A cysteine on a surface loop marks the site of interest on CopZ, a bacterial copper chaperone. A second cysteine sits nearby in a helix that also bears two lysines, and an acidic stretch lies alongside. The binder is a nanobody.

CopZ sequence: MAVATIEVQGMTCQGCVKSVTKALQAVDGVTSTDVSLEKNQATVTYEEGKTTVSDLKLAIEDAGYDVA

Starting nanobody: QVQLVESGGGLVQAGGSLRLSCAASGFTEKKYNWYWYRQAPGKEREWVAAIFVFDGATEYADSVKGRFTISRDNAKNTVYLQMNSLKPEDTAVYYCYVWRSGDYWGQGTQVTVSA

In silico complex, binder last:
């Protein structure tokens, strides 16, 4: 298990937290997520070998947000 | 050049309905979320509704749940806000908003709900 903290730009409401969470949880290998609107961050626990930080970032971008 | 244009605002009696539209142009990417915000006189701008590109899910502020419906017409690159059972408290300027590498706001459309 690994943990990544990804900076997310464009989250403006509590519904955005839910949207980012759904997008990350759809990635195979993700076991937990903690998305913070006030910190502009997503903290993701995932299985190395099933996914990578690059895949997680792409999932966030495909959901309509920017990653830093 | 990104542009958002709202329309459909006006004066309506309490209990009435209005449908707002927001047409977008100038976006080169199609993966973006749509938001409606509003600002009443003397108050801060507040979020009202969102529709998300990931799965088409919608979310609403508690103050408008069950009365307002956001929807999207991808062919027209337009988002709508159907406002039913309007209350005087809904009086505000309503703004369409998109995030894509920056904030994009429309000019706003006035909604006035009389008692």
């Amino acid at each position: 298990m690994a943990v990544a903290t990804i900076e997310v730009q464009g989250m403006t409401c509590q519904g955005c937290v839910k949207s980012v969470t759904k997008a990350l949880q759809a990635v195979d290998g993700v076991t937990s997520t903690d998305v913070s609107l006030e910190k502009n961050q997503a903290t993701v626990t995932y299985e190395e070998g099933k996914t990578t930080v690059s895949d997680l970032k792409l999932a966030i971008e495909d959901a309509g947000y920017d990653v830093a | 050049q990104v542009q958002l244009v709202e329309s459909g605002g006006g004066l309506v009696q309490a209990g009435g309905s209005l449908r707002l539209s927001c047409a977008a142009s100038g976006f080169t990417e199609k993966k973006y979320n749509w938001y409606w915000y509003r600002q009443a006189p003397g108050k801060e701008r507040e979020w009202v509704a969102a529709i998300f590109v990931f799965d088409g899910a919608t979310e609403y502020a508690d103050s408008v749940k069950g009365r307002f419906t956001i929807s999207r017409d991808n062919a027209k690159n337009t988002v709508y806000l159907q406002m039913n059972s309007l209350k005087p408290e809904d009086t505000a300027v309503y703004y369409c908003y998109v995030w894509r590498s920056g904030d994009y706001w429309g000019q706003g459309t006035q909604v006035t709900v009389s008692a």

Every structure and outcome here is computed rather than measured, so read each effect on binding as a prediction. Numbering runs sequentially along each chain, not by an antibody scheme, and residues belong to the nanobody unless assigned to CopZ or the target. Each candidate adds mutations to the working design, the best so far, and is compared with it.

## Candidate 1: Lys31 and Glu59

Phenylalanine in place of Lys31 in CDR1, with alanine in place of Glu59 in CDR2, is predicted to weaken binding. Lys31 forms a salt bridge with target Asp62, and Glu59 with target Lys18. The uncharged replacements make neither, which plausibly explains the drop. The starting nanobody remains the working design.

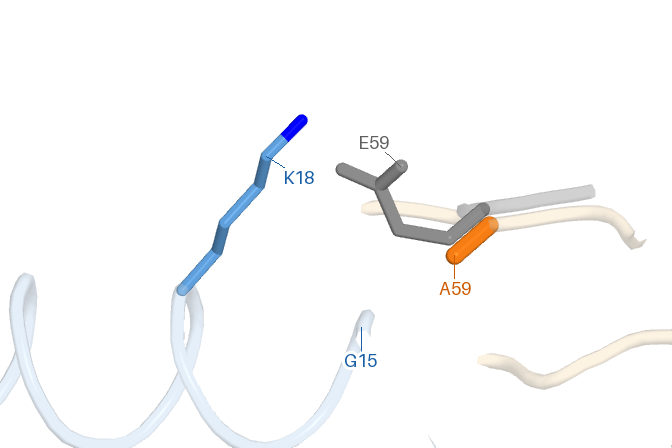
Alanine in place of Glu59 near target Gly15 and Lys18, with the old side chain gray, the new one orange and target residues blue. These views use one predicted model apiece and draw its polar contacts as dashes; the text goes by what most predictions agree on, which may be fewer bonds.

## Candidate 2: Tyr32 and Trp99

Valine in place of Tyr32 and tyrosine in place of Trp99 leave predicted binding about the same. Position 32 makes no lasting contact either way. In CDR3, tyrosine reproduces tryptophan's packing against target Gln9 and Gly10 and its hydrogen bond to target Asp66. Neither mutation is kept.

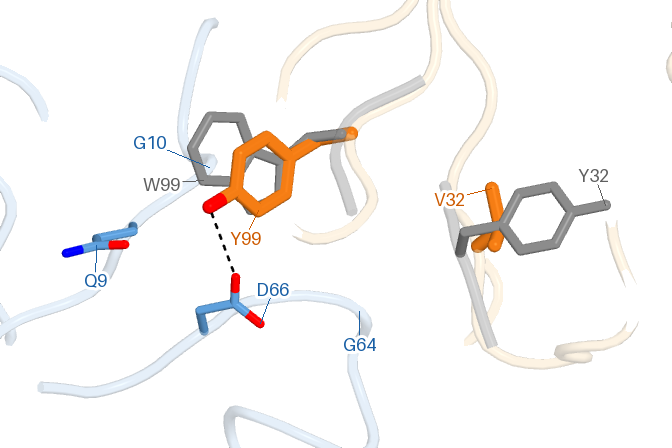
Tyrosine in place of Trp99 and valine in place of Tyr32, with target Gln9, Gly10 and Asp66.

## Candidate 3: Asn33 and Ser101

With serine in place of Asn33 and asparagine in place of Ser101, the candidate comes out far behind in the prediction. Asn33 hydrogen-bonds to CopZ's Tyr65 and Ala63 backbone, while the Ser101 backbone bonds to target Asp66. The variant cannot be placed reliably on CopZ, so its contacts are unknown.

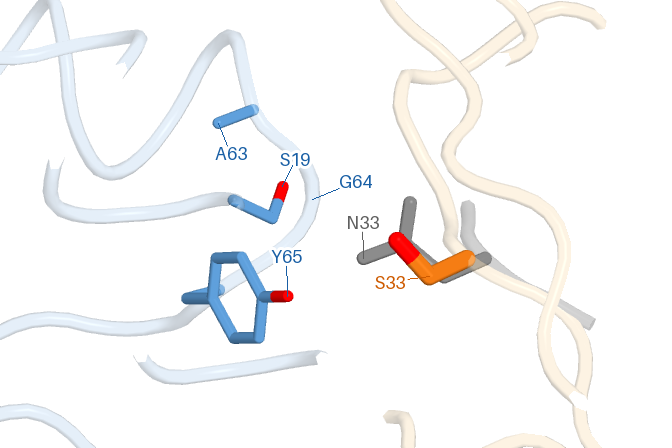
Serine in place of Asn33, overlaid on the working design's pose near target Ala63 and Tyr65.

## Candidate 4: Lys31 and Tyr35

Arginine in place of Lys31 plus lysine in place of Tyr35 is expected to give a weaker binder. Arginine keeps the charge yet loses target Asp62. Lys35 trades ring packing on target Cys16 for contacts with target Thr12 and Cys13, which apparently do not compensate.

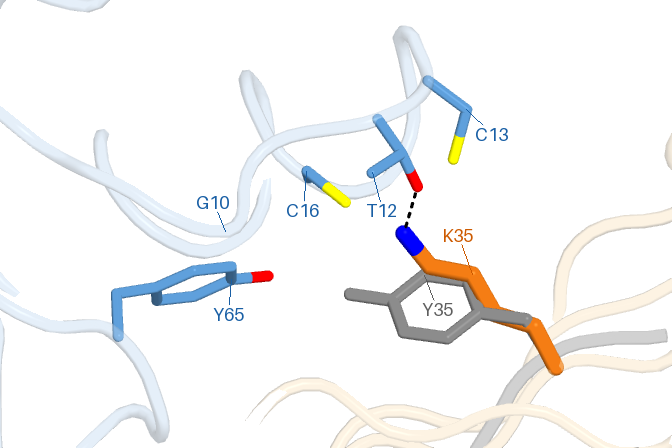
Lysine in place of Tyr35 near target Thr12, Cys13 and Cys16.

## Candidate 5: Asn33 and Arg100

Serine in place of Asn33, now with asparagine in place of Arg100, is predicted to weaken binding. The shorter serine loses both hydrogen bonds. Asn100 gives up arginine's salt bridge to target Asp66 and its bond to the target's Tyr65 backbone. A new hydrogen bond from Tyr35 to target Tyr65 seems insufficient recompense.

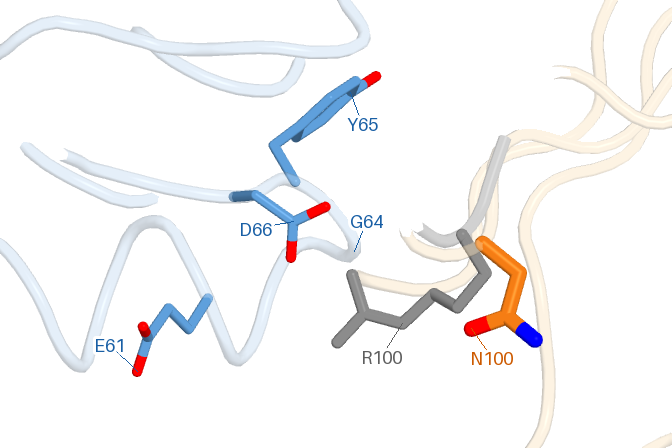
Asparagine in place of Arg100 near target Tyr65 and Asp66.

## Candidate 6: Asp55 and Ser101

A much weaker binder is expected from tryptophan in place of Asp55 and arginine in place of Ser101. Tryptophan cannot reproduce Asp55's salt bridge to target Lys22, and arginine may crowd target Asp66, but no dependable model of the complex emerges to check either idea.

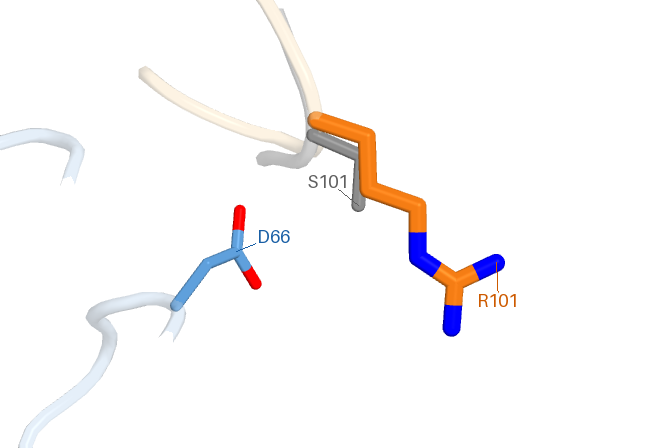
Arginine in place of Ser101 beside target Asp66.

## Candidate 7: Tyr35 and Phe54

Leucine in place of Tyr35 with aspartate in place of Phe54 comes out behind in the prediction. Position 35 shifts its packing from CopZ's Cys16 to its Cys13. Phe54 covers target Lys22, Ala23 and Ala63, whereas aspartate only grazes the lysine, probably too small and polar for this largely nonpolar patch.

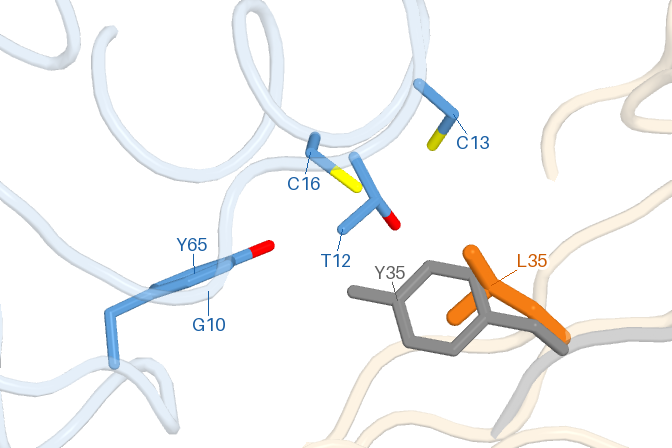
Leucine in place of Tyr35 near target Cys13 and Cys16.

## Candidate 8: Tyr97 and Arg100

Proline in place of Tyr97 and tryptophan in place of Arg100 are predicted to weaken binding. Position 97 loses target Thr12, and position 100 loses target Tyr65 and Asp66. Although Lys30 gains a salt bridge to that aspartate, Trp99 and Ser101 lose their bonds to it, suggesting a wider disturbance of CDR3.

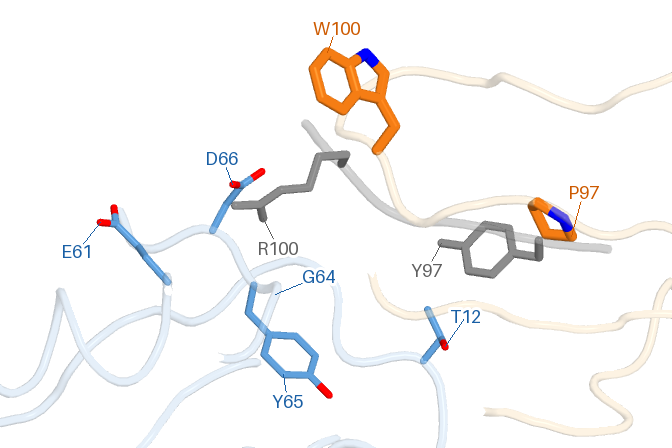
Tryptophan in place of Arg100 and proline in place of Tyr97, with target Thr12, Tyr65 and Asp66.

## Candidate 9: Phe54 and Asp55

With isoleucine in place of Phe54 and tryptophan in place of Asp55, the nanobody is expected to be a far weaker binder. Of phenylalanine's partners, isoleucine reaches only target Ala63. Tryptophan rests against target Lys22 without pairing with its charge. Lys31 and Val53 also lose packing, so the effect seems to spread.

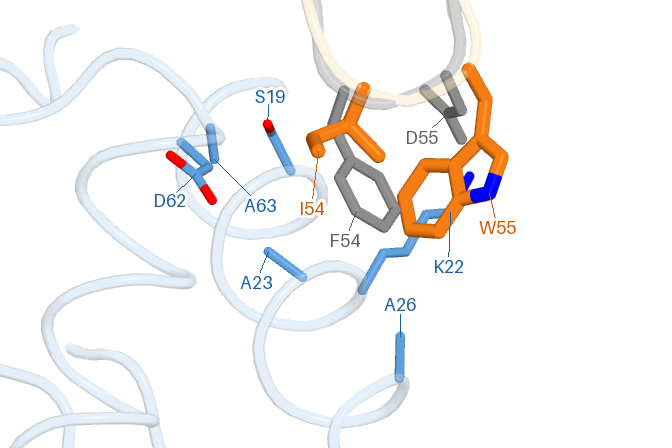
Isoleucine in place of Phe54 and tryptophan in place of Asp55, near target Lys22, Ala23 and Ala63.

## Candidate 10: Asn33 and Val53

Combining serine in place of Asn33 with tryptophan in place of Val53 is predicted to weaken binding sharply. Both original residues meet target Ala63, where a bulky ring may not fit. The modelled complex is too uncertain to confirm this.

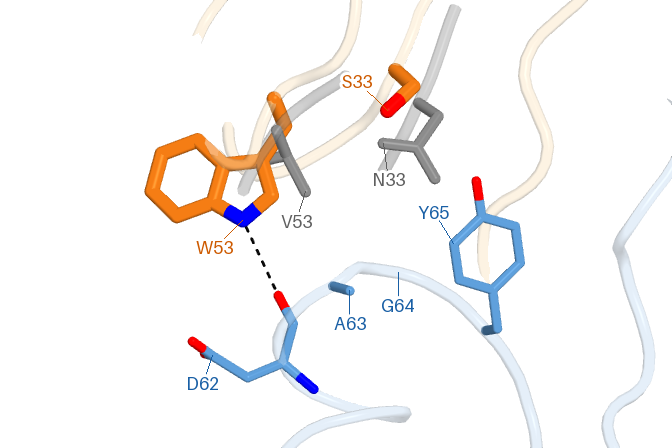
Tryptophan in place of Val53 and serine in place of Asn33, near target Asp62, Ala63 and Tyr65.

## Candidate 11: Asn33 and Ser101

Isoleucine in place of Asn33 and lysine in place of Ser101 put this candidate far behind in the prediction. No trustworthy pose results. Isoleucine lacks the amide that bonds to target Ala63 and Tyr65, though lysine could also upset the backbone bond to target Asp66.

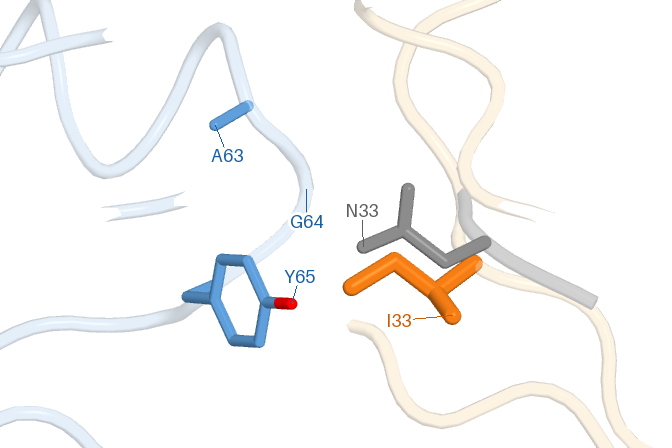
Isoleucine in place of Asn33 near target Ala63, Gly64 and Tyr65.

## Candidate 12: Phe52 and Arg100

Histidine in place of Phe52 and lysine in place of Arg100 are expected to make a much weaker binder. Phe52 lies against target Gly15, Cys16 and Ser19, a surface that a smaller, more polar ring may cover poorly. Lysine keeps arginine's charge but lacks its broad hydrogen-bonding tip. The new contacts remain unresolved.

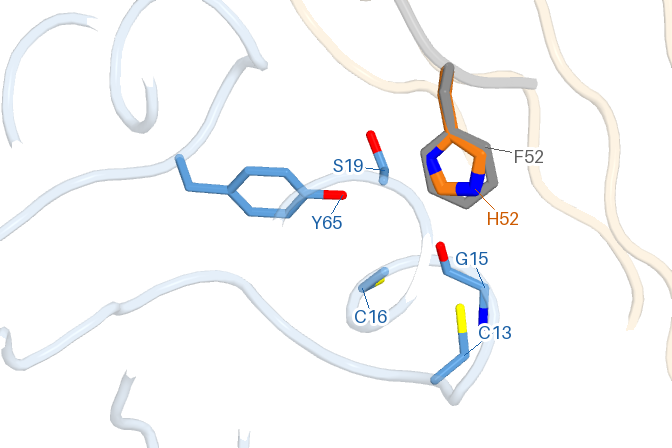
Histidine in place of Phe52 near target Gly15, Cys16 and Ser19.

## Candidate 13: Phe52 and Ser101

With isoleucine in place of Phe52 and valine in place of Ser101, predicted binding weakens greatly. The complex again has no reliable arrangement. A flat phenyl ring may suit the target helix better than a branched chain, but valine's effect beside target Asp66 cannot be separated out.

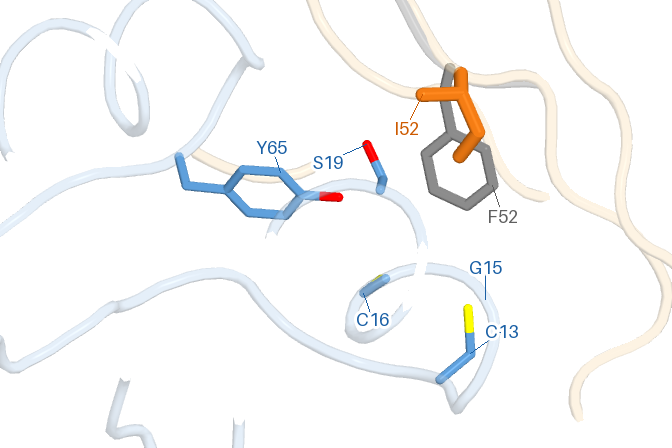
Isoleucine in place of Phe52, overlaid on the working design's pose near target Gly15, Cys16 and Ser19.

## Candidate 14: Phe54 and Asp55

Isoleucine in place of Phe54, this time with glutamate in place of Asp55, comes out far behind in the prediction. Keeping a negative charge for target Lys22 is apparently not enough. Ring shape or side-chain length may matter, though the variant's placement is too doubtful to tell.

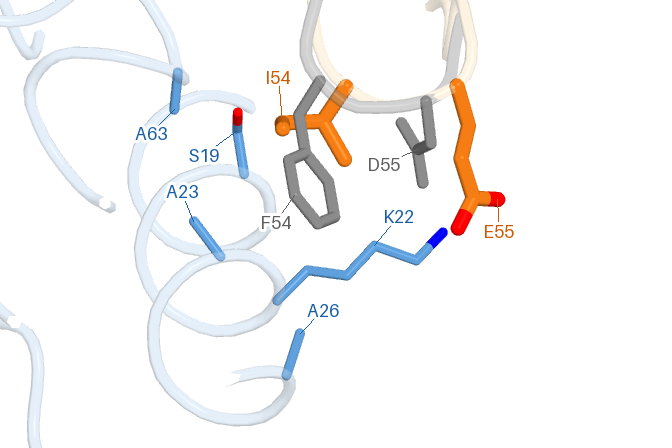
Isoleucine in place of Phe54 and glutamate in place of Asp55, near target Lys22, Ala23 and Ala63.

## Candidate 15: Val53 and Glu59

Tyrosine in place of Val53 and aspartate in place of Glu59 are predicted to weaken binding. Tyrosine abandons valine's packing on target Ala63 and merely brushes target Asp62. Aspartate, one carbon shorter than glutamate, seems unable to sustain the salt bridge to target Lys18.

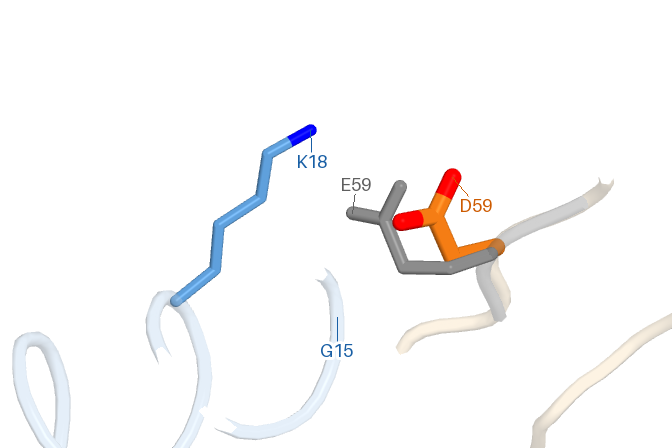
Aspartate in place of Glu59 near target Gly15 and Lys18.

## Candidate 16: Tyr35 and Phe54

Carrying valine in place of Tyr35 and tyrosine in place of Phe54, this candidate is expected to be a weaker binder. Tyr54 preserves phenylalanine's contacts, while Val35 loses target Cys16 and Lys31 stops packing against target Asp62. Those losses are the likelier cause.

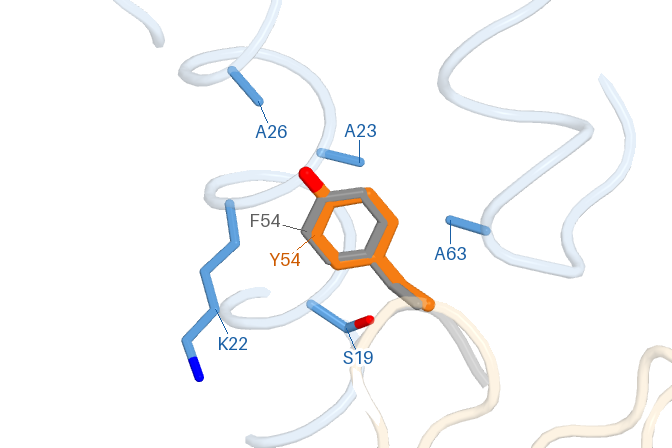
Tyrosine in place of Phe54 near target Lys22, Ala23 and Ala63.

## Candidate 17: Tyr35 and Ala57

Histidine in place of Tyr35 and serine in place of Ala57 are predicted to strengthen binding. Tyrosine's packing on target Cys16 gives way to light contact with target Thr12, Cys13 and Cys16, while position 57 still just brushes target Lys22. Asn33 gains packing on target Tyr65, and Glu59 on target Lys18, so the smaller ring may let its neighbors settle closer. Both mutations enter the working design.

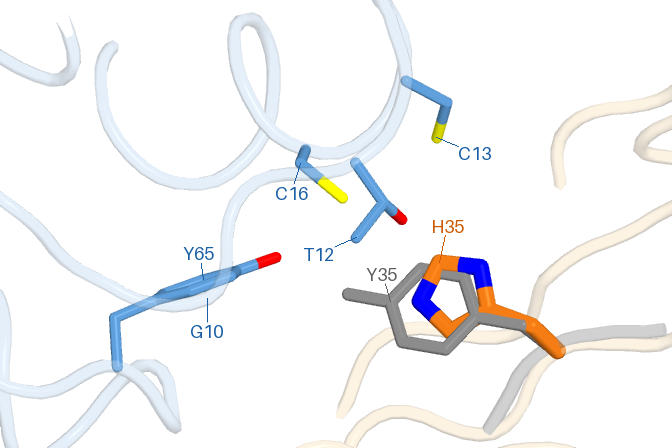
Histidine in place of Tyr35 near target Thr12, Cys13, Cys16 and Tyr65.

## Candidate 18: Glu29 and Trp99

Serine in place of Glu29 with serine in place of Trp99 comes out ahead in the prediction. Position 29 has no steady partner before or after. Ser99 gives up tryptophan's packing and hydrogen bond, but Arg100 now lies against target Gly64 and Tyr65 and bonds to the target's Glu61 backbone. Removing bulk may free arginine to fit better, outweighing the loss of Lys31's salt bridge and Glu59's recent packing. Both mutations are carried forward.

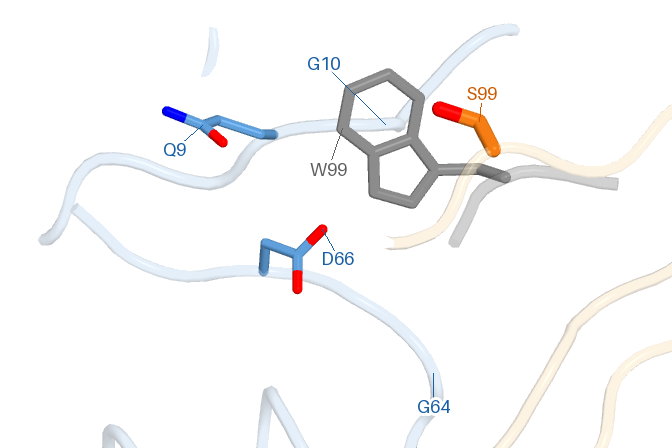
Serine in place of Trp99 near target Gln9, Gly10, Gly64 and Asp66.

## Candidate 19: Thr28 and Trp34

With lysine in place of Thr28 and isoleucine in place of Trp34, the nanobody is expected to be a stronger binder. Neither CDR1 position holds a contact with CopZ before or after, so the contacts do not explain the gain. Both mutations are kept.

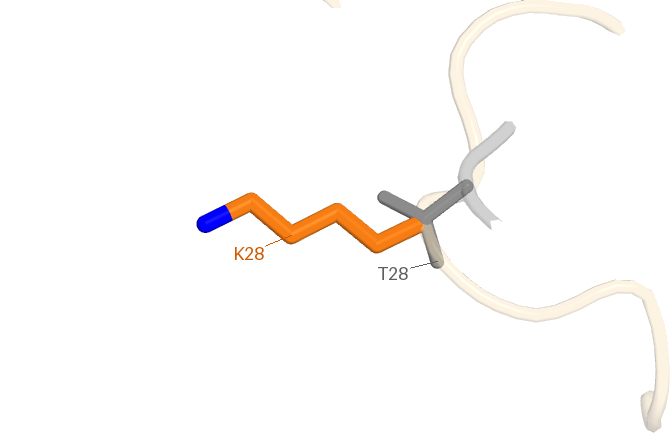
Lysine in place of Thr28, with no target residue close enough to draw.

## The resulting design

Candidate 19 is the best overall, far ahead of the start in the prediction and with a confidently modelled interface. It carries Lys28, Ser29, Ile34, His35, Ser57 and Ser99.

Final sequence: QVQLVESGGGLVQAGGSLRLSCAASGFKSKKYNIHWYRQAPGKEREWVAAIFVFDGSTEYADSVKGRFTISRDNAKNTVYLQMNSLKPEDTAVYYCYVSRSGDYWGQGTQVTVSA

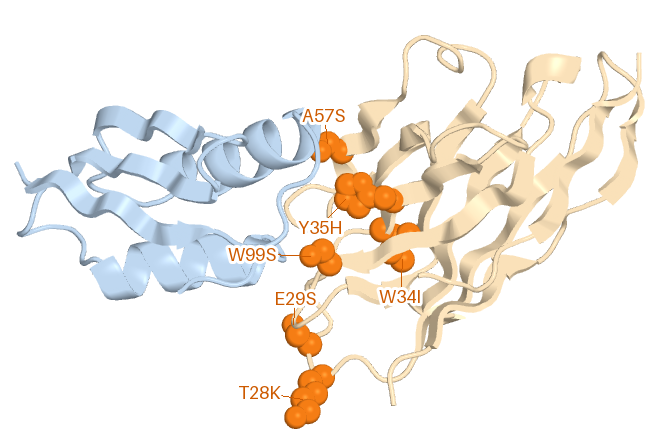
The final complex, with CopZ pale blue, the nanobody pale orange and side chains that differ from the start as orange spheres.

## What CopZ wants from a binder

The predictions favor aromatic rings on CopZ's helices: Phe52 over target Gly15, Cys16 and Ser19, and Phe54 over target Lys22, Ala23 and Ala63, with compact Val53 alongside. Acidic Asp55 and Glu59 pair with target Lys22 and Lys18 respectively, and in the final model Ser57 also hydrogen-bonds to target Lys22. At the cysteine loop, framework Trp47 meets target Cys13, and Tyr97 meets target Thr12.

Along the target's stretch from Glu61 to Asp66, the predictions favor the amide of Asn33, the long, positive Arg100 and a small Ser101. Histidine at 35 and serine at 99 accompany predicted gains, so bigger is not always better.

The changes to avoid are removing the rings at 52 and 54, adding bulk at 53, 55 or 101, altering the length or charge of the acids at 55 and 59, and replacing Asn33 or Arg100. Because the mutations all come in pairs, each single-position preference remains an inference.